The site on this J domain-containing protein from Gammaproteobacteria posed a mixed chemical problem: a binder had to cover a leucine-rich loop with exposed backbone, along with helices on which nonpolar, polar and charged side chains lay close together.

Target sequence: MEKFSWLLMDSDKLEESFQELRILVPKELGLEGLLTIDRKEDLLKVIDSYRKSVEFYSKDKYFISEKRKLAFLLKKHEKGVFDKELGITKKHYIDKVAAKEWKAKLAKEFHPDKNQGDTSLDYDEITSYINKIYNRMVGKA

Starting nanobody (VHH): QVQLVESGGGLVQAGGSLRLSCAASGFTFSPIFMAWYRQAPGKEREWVAAIIVALDSTKYADSVKGRFTISRDNAKNTVYLQMNSLKPEDTAVYYCYVLSASRYWGQGTQVTVSA

Co-folded model of the target and the binder:
């Protein structure tokens, strides 16, 4: 399980993974030995609290919206982390047409020309992340 | 961006009391965990008391249970440490710690307990 991947899990997956996450979440927060999670509802409370904290901290150019979530995920994408959340499947790594369609969809949403009035995100930077992921899909990276 | 400022330290005789305050400031602030640590001369920093904000629970190191109380004033973004029945071994620099999206430490406030 990749570090902090639990931030994006839905409630069903969180409950399904409870025995692993009750140990992993305190450890990844740096609270091993101080934070003890005994119940599934407590796990959800801790994760939800950290999600809210990340939303407040994201004044670092990210909106609280689906667009801002995608921008954050594109920035943090490394070695397939968040593929599912970014709409990436194994097909995108073997089918160049699928990879190009994925790139075109995201590039359209984050194109600097279509977002000129929004200075809260660096659309050139986001576009570079999209291109980096695409190049990895088609074997140019 | 988030700043933590401790206050309330000083010199006190054994058996006495002090109340430490840690005021947090910043334009966005949503803590998960708030704590006091201390560091005596020549020793490593050690955890003293904590609030797990998400769970509305508190936790104390064995050495301070029953003597120290951690509390929070949500309206003022302030965490407190009430220290009663102080002992010379409580002498240390006390640090406020807050975990949110990032980790924040205060500058420390000196507590000296004389025999």
């Amino acid at each position: 399980m990749e570090k902090f991947s639990w931030l994006l899990m839905d409630s069903d997956k969180l409950e399904e993974s409870f025995q692993e996450l009750r140990i992993l979440v305190p450890k990844e927060l740096g609270l091993e030995g101080l934070l003890t999670i005994d119940r599934k509802e407590d796990l959800l409370k801790v994760i939800d609290s950290y999600r809210k904290s990340v939303e407040f901290y994201s004044k670092d150019k990210y909106f609280i919206s689906e667009k801002r979530k995608l921008a954050f995920l594109l920035k943090k994408h490394e070695k397939g982390v968040f593929d599912k959340e970014l709409g990436i499947t194994k097909k995108h790594y073997i089918d160049k047409v699928a990879a190009k369609e994925w790139k075109a969809k995201l590039a359209k949403e984050f194109h600097p020309d279509k977002n000129q009035g929004d200075t809260s995100l660096d659309y050139d930077e986001i576009t570079s992340y999209i291109n980096k992921i695409y190049n990895r899909m088609v074997g140019k990276a | 961006q988030v700043q933590l400022v401790e206050s309330g330290g000083g010199l006190v005789q054994a058996g006495g009391s002090l109340r430490l305050s840690c005021a947090a400031s910043g334009f966005t602030f949503s803590p998960i965990f708030m704590a006091w640590y201390r560091q005596a001369p020549g020793k490593e920093r050690e955890w003293v008391a904590a609030i797990i904000v998400a769970l509305d629970s508190t936790k104390y190191a064995d050495s301070v249970k029953g003597r120290f109380t951690i509390s929070r004033d949500n309206a003022k973004n302030t965490v407190y440490l009430q220290m009663n029945s102080l002992k010379p071994e409580d002498t240390a620099v006390y640090y406020c710690y807050v975990l949110s999206a990032s980790r924040y430490w205060g500058q420390g406030t000196q507590v000296t307990v004389s025999a």

All structures and binding effects described here were inferred by computation rather than observed. Numbering is sequential along each chain and follows no antibody scheme. Every replacement was made in the binder, on the best design so far, called the incumbent.

The first trial put tyrosine in place of Phe33 (CDR1), which touched target Leu31 and Leu34, and lysine in place of Leu99 (CDR3), which touched Leu31. The predicted outcome was a loss of binding. Both kept their contacts and the lysine also reached target Leu29, but binder Lys59 and Arg103 lost their hydrogen bonds to the target backbone. A charge among leucines may have been costly, although neither replacement was tested alone.

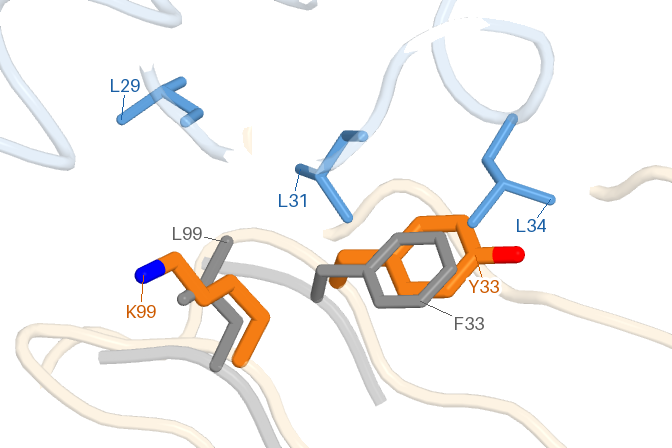
Lysine in place of Leu99 and tyrosine in place of Phe33 near target Leu29, Leu31 and Leu34, with old side chains gray, new ones orange and target residues blue. Dashes in these pictures mark polar contacts in a single prediction; the text follows the consensus of the predictions, so the two can differ.

The second trial put threonine in place of Ser30 (CDR1), whose backbone hydrogen-bonded to target Ser53, and alanine in place of Leu55 (CDR2), which lay against target Asp42, Lys45 and Val46. The change badly hurt predicted binding. No reliable complex emerged, possibly because alanine left that helical patch uncovered.

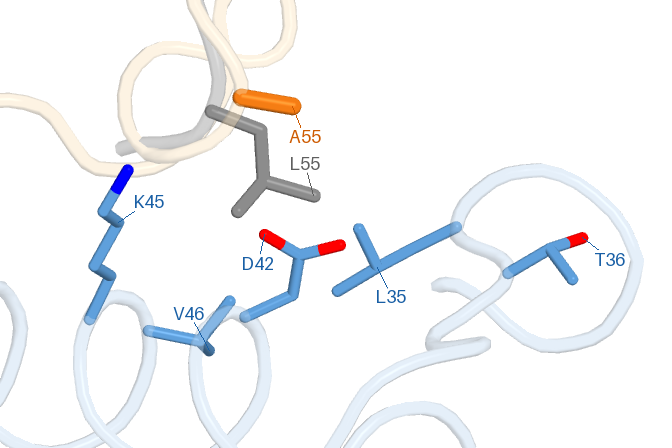
Alanine in place of Leu55, near target Asp42, Lys45 and Val46.

The third trial put leucine in place of Ile32 (CDR1), which touched target Ser49 and Tyr50, and proline in place of Ala54 (CDR2), which touched target Val46. The variant was predicted to bind more avidly and became the incumbent. Leu32 met target Leu29, Val46 and Tyr50, while Pro54 spread across Lys45, Val46 and Ser49. Better nonpolar fit or a stiffer CDR2 could have contributed.

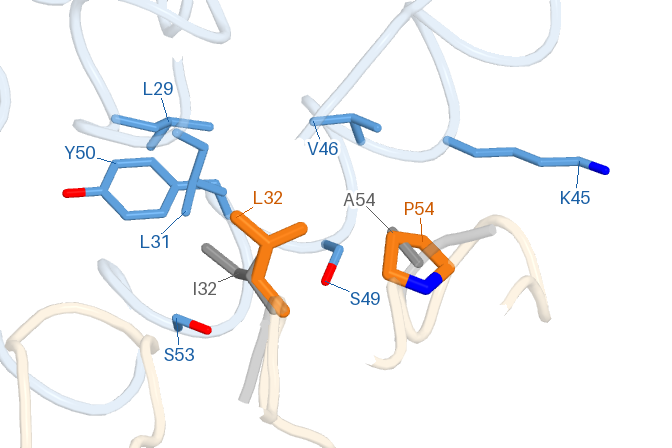
Leucine in place of Ile32 and proline in place of Ala54, near target Leu29, Lys45, Val46, Ser49 and Tyr50.

The fourth trial put valine in place of Phe33, which rested on target Leu31 and Leu34. This left the modelled grip about the same, and the incumbent stayed. Valine touched only Leu31, suggesting that the aromatic ring was dispensable.

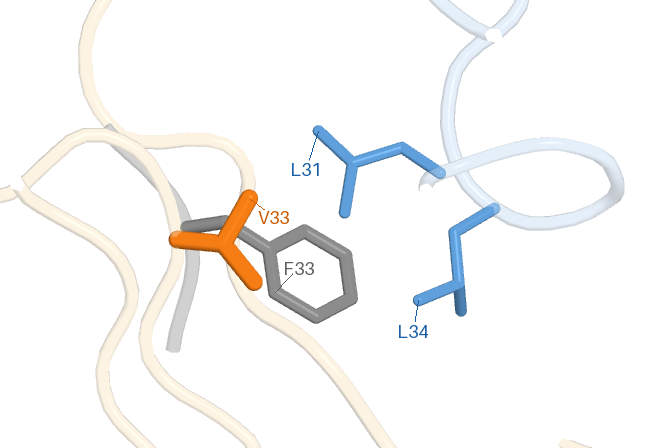
Valine in place of Phe33, beside target Leu31 and Leu34.

The fifth trial put aspartate in place of Phe29 (CDR1), which touched target Ser53, and phenylalanine in place of Ala101 (CDR3), which touched target Val54. The computed verdict was neutral, and neither was kept. Asp29 hydrogen-bonded to Ser53 and met target Phe56 and Tyr57, while Phe101 added target Ser53, Tyr57 and Phe72. Binder Leu32 lost target Val46, which may have offset the wider coverage.

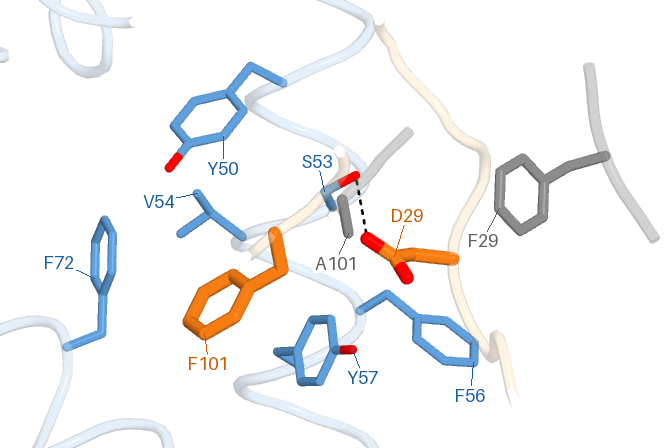
Phenylalanine in place of Ala101 and aspartate in place of Phe29, near target Ser53, Val54, Phe56, Tyr57 and Phe72.

The sixth trial put methionine in place of Leu32, which contacted target Leu29, Val46 and Tyr50, and leucine in place of Lys59 (CDR2), which bonded to the backbone of target Gly33 and touched Leu34. Predicted affinity fell far below the incumbent's. The binder could not be placed with confidence. Leucine's inability to form a side-chain hydrogen bond was one possible cause, and methionine's flexibility another.

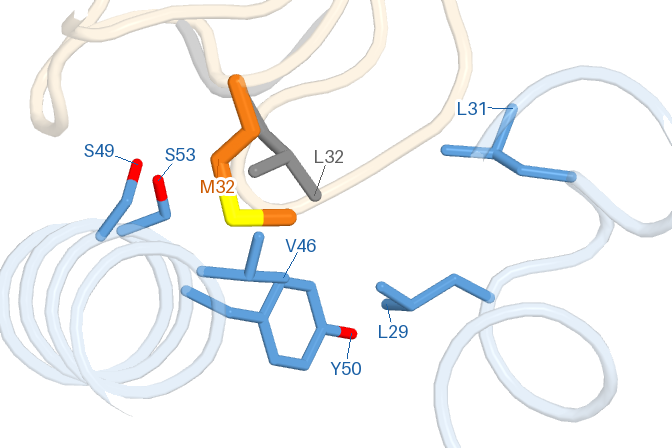
Methionine in place of Leu32, laid onto the earlier design's pose near target Leu29, Val46 and Tyr50.

The seventh trial put isoleucine in place of Thr28 (CDR1), which had no consistent contact with the target. The outcome was a predicted gain in binding, and the replacement was carried forward. Ile28 only grazed target Tyr57, but binder Phe29 left target Ser53 for Tyr57, adding a hydrogen bond through its own backbone, and binder Ser30 bonded to the backbone of target Ser49. The benefit therefore seemed indirect, arising from a resettled CDR1.

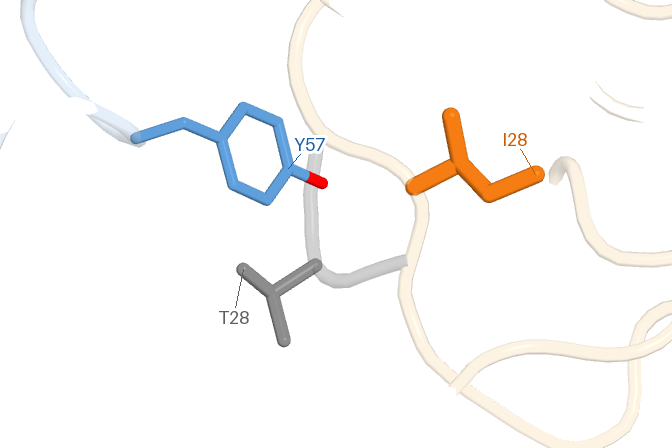
Isoleucine in place of Thr28 near target Tyr57, with the old binder laid onto the new pose.

The eighth trial put valine in place of Phe29, which now lay against target Lys52, Phe56 and Tyr57, and arginine in place of Lys59, which now only brushed target Leu34 and Thr36. The change was neutral for predicted binding and was dropped. Val29 lost Lys52, whereas Arg59 bonded to the backbone of target Gly33 and Leu34, so opposing effects may have cancelled.

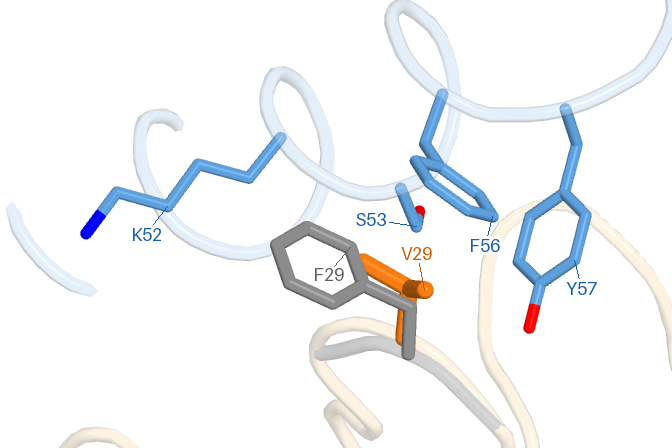
Valine in place of Phe29, near target Lys52, Phe56 and Tyr57.

The ninth trial put asparagine in place of Phe29, on that same patch, and isoleucine in place of Phe33, on target Leu31 and Leu34. The variant was expected to bind about as well as the incumbent, which stayed. Asn29 bonded to the backbone of target Lys52 and kept Phe56, although binder Ser30 lost its bonds to target Ser49. Ile33 gave up Leu34 but binder Ala50 picked it up, perhaps in compensation.

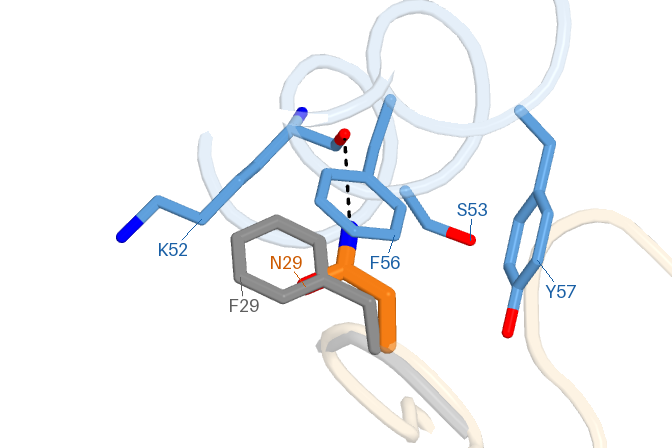
Asparagine in place of Phe29, near target Lys52, Phe56 and Tyr57.

The tenth trial put tryptophan in place of Pro54, which sat on target Lys45, Val46 and Ser49, and phenylalanine in place of Arg103 (CDR3), which bonded to the backbone of target Leu29. Grafting these onto the incumbent greatly loosened its predicted grip. No dependable binding mode was found. Tryptophan may have crowded the helix, and phenylalanine could not supply arginine's hydrogen bond.

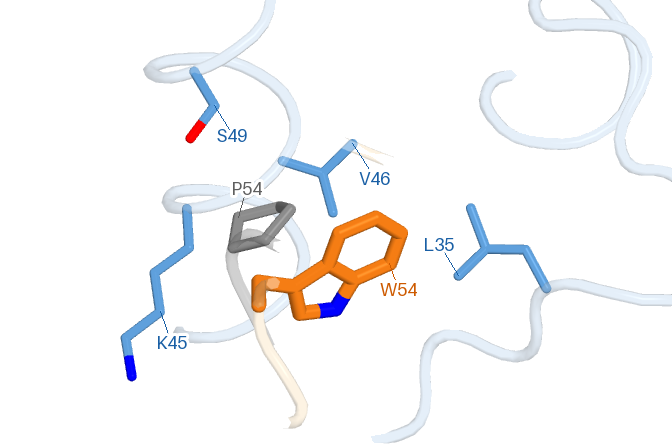
Tryptophan in place of Pro54, near target Lys45, Val46 and Ser49.

The eleventh trial put leucine in place of Phe27 (CDR1), which skimmed target Phe56 and Tyr57, and threonine in place of Leu99, which contacted target Leu29 and Leu31. The computed verdict was a loss. Leu27 met Phe56 and bonded through its backbone to Tyr57, but Thr99 made no lasting contact and binder Arg103 lost its bond to Leu29. As in the first trial, removing Leu99 may have unsettled CDR3.

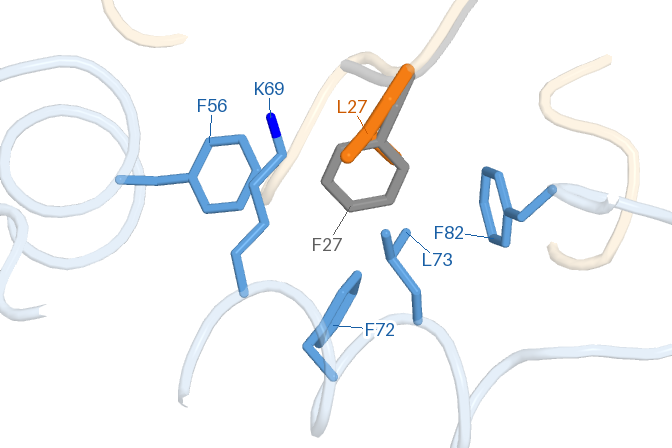
Leucine in place of Phe27 near target Phe56 and Phe72, with the old binder laid onto the new pose.

The twelfth trial put tyrosine in place of Leu55, which covered target Asp42, Lys45 and Val46. Predicted affinity decreased. Tyr55 bonded to the backbone of target Thr36 but lost Lys45, suggesting that leucine's fit was worth more than an added hydrogen bond.

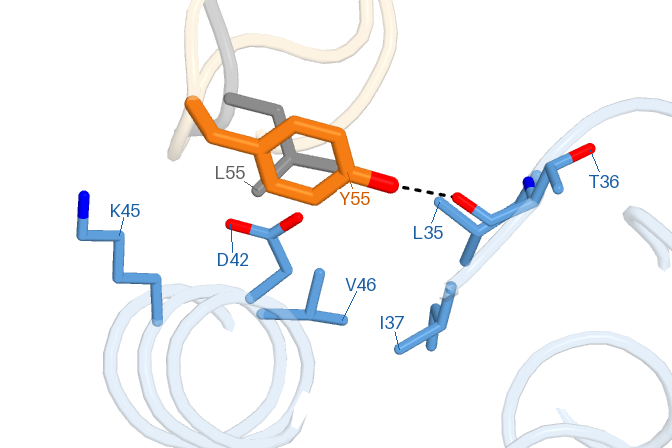
Tyrosine in place of Leu55, near target Thr36, Asp42, Lys45 and Val46.

The thirteenth trial put phenylalanine in place of Ile52 (CDR2), which touched target Leu35, and valine in place of Pro54, on target Lys45, Val46 and Ser49. The predicted outcome was a loss of binding. Phe52 added target Leu34 and Val54 kept all of proline's partners, so the contacts did not explain the result.

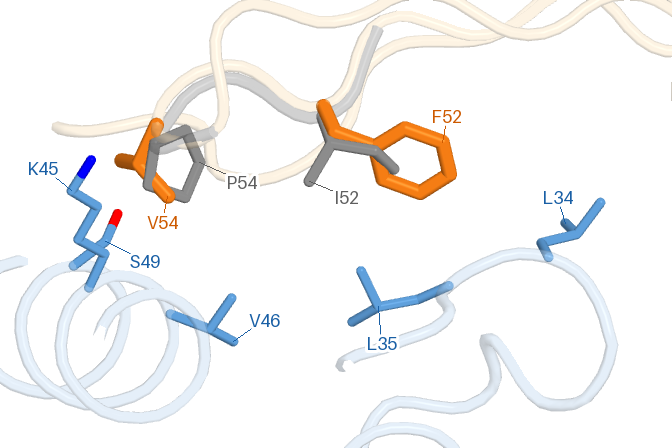
Valine in place of Pro54 and phenylalanine in place of Ile52, near target Leu34, Leu35, Lys45, Val46 and Ser49.

The fourteenth trial put only phenylalanine in place of Ile52, beside target Leu35. The change was neutral for predicted binding and was not kept. Phe52 again reached target Leu34. This pointed to Val54 as the source of the preceding loss, perhaps because it lacked proline's restraint on the loop.

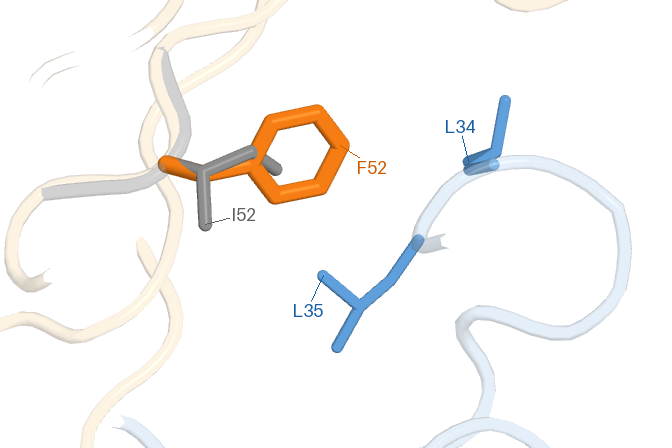
Phenylalanine in place of Ile52 near target Leu34 and Leu35, with the old binder laid onto the new pose.

The fifteenth trial put valine in place of Phe33, on target Leu31 and Leu34, and asparagine in place of Lys59, in marginal contact with target Leu34 and Thr36. The variant was predicted to bind more avidly and became the incumbent. Val33 kept both leucines, and Asn59 bonded to the backbone of target Gly33 and Leu34. Binder Tyr37 and Ala50 gained contact with Leu34, and binder Trp47 with Gly33. Valine alone had been neutral earlier, and Arg59 had made similar bonds without a net gain, so the two smaller side chains may together have let the target loop settle closer.

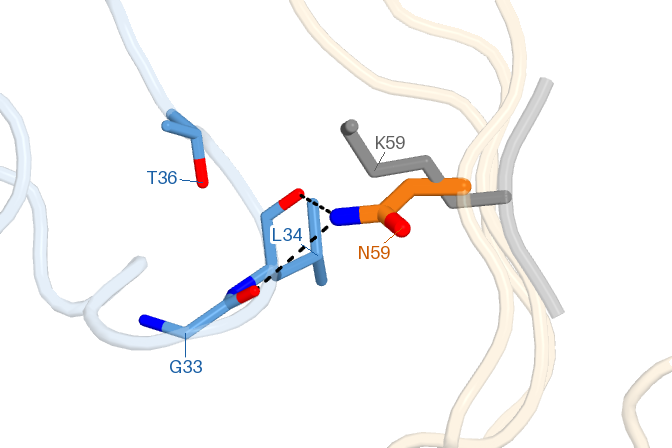
Asparagine in place of Lys59, near target Gly33, Leu34 and Thr36.

The sixteenth trial put aspartate in place of Leu32, which touched target Val46, and isoleucine in place of Ala50 (CDR2), which touched target Leu34. The pair greatly loosened the modelled grip. No trustworthy arrangement resulted, and either a buried charge or crowding at Leu34 could have been responsible.

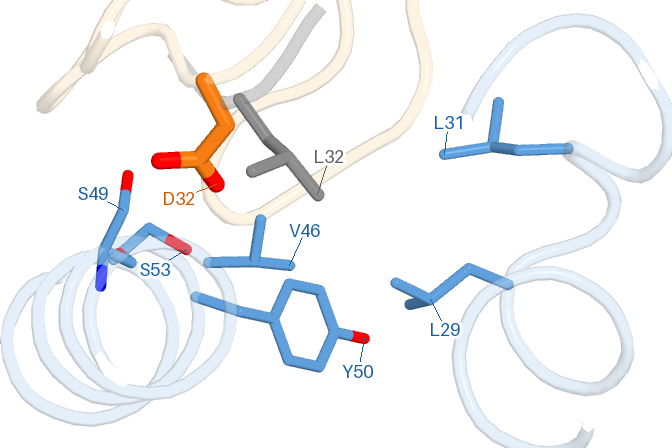
Aspartate in place of Leu32, laid onto the earlier design's pose near target Leu29, Val46 and Tyr50.

The best design came from the fifteenth trial and carried Ile28, Leu32, Val33, Pro54 and Asn59. It was predicted to bind far better than the starting nanobody, through a confidently modelled interface.

Final sequence: QVQLVESGGGLVQAGGSLRLSCAASGFIFSPLVMAWYRQAPGKEREWVAAIIVPLDSTNYADSVKGRFTISRDNAKNTVYLQMNSLKPEDTAVYYCYVLSASRYWGQGTQVTVSA

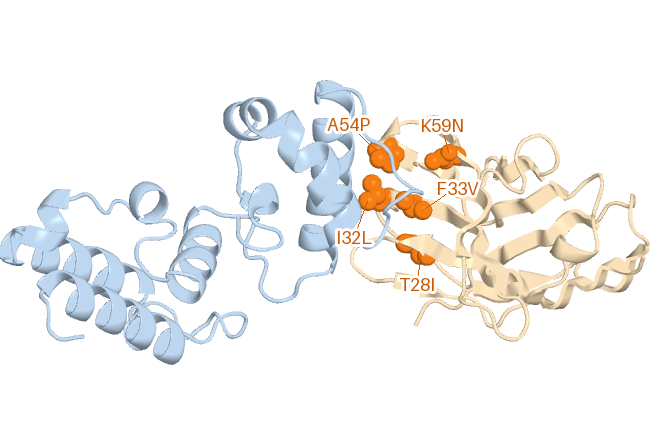
The whole final complex, with the target pale blue, the binder pale orange and side chains that differ from the start as orange spheres.

Overall, the predictions favored moderately sized nonpolar side chains at the core of the interface. Binder Leu32, Pro54 and Leu55 covered the helix around target Val46, while binder Val33, Ala50, Ile52 and Leu99, helped by framework Tyr37 and Trp47, covered the target leucines. Hydrogen-bond donors at binder Ser30, Asn59 and Arg103 engaged the target backbone. Isoleucine was favored at binder position 28, apparently for shaping CDR1, whereas positions 29, 52 and 101 tolerated other side chains.

The predictions disfavored tyrosine at binder position 55 and, alongside Phe52, valine at 54. Paired replacements gave less certain grounds for avoiding charge at 32, polar or charged residues at 99, bulk at 50 or 54, a shortened side chain at 55, and the loss of a hydrogen-bond donor at 59 or 103.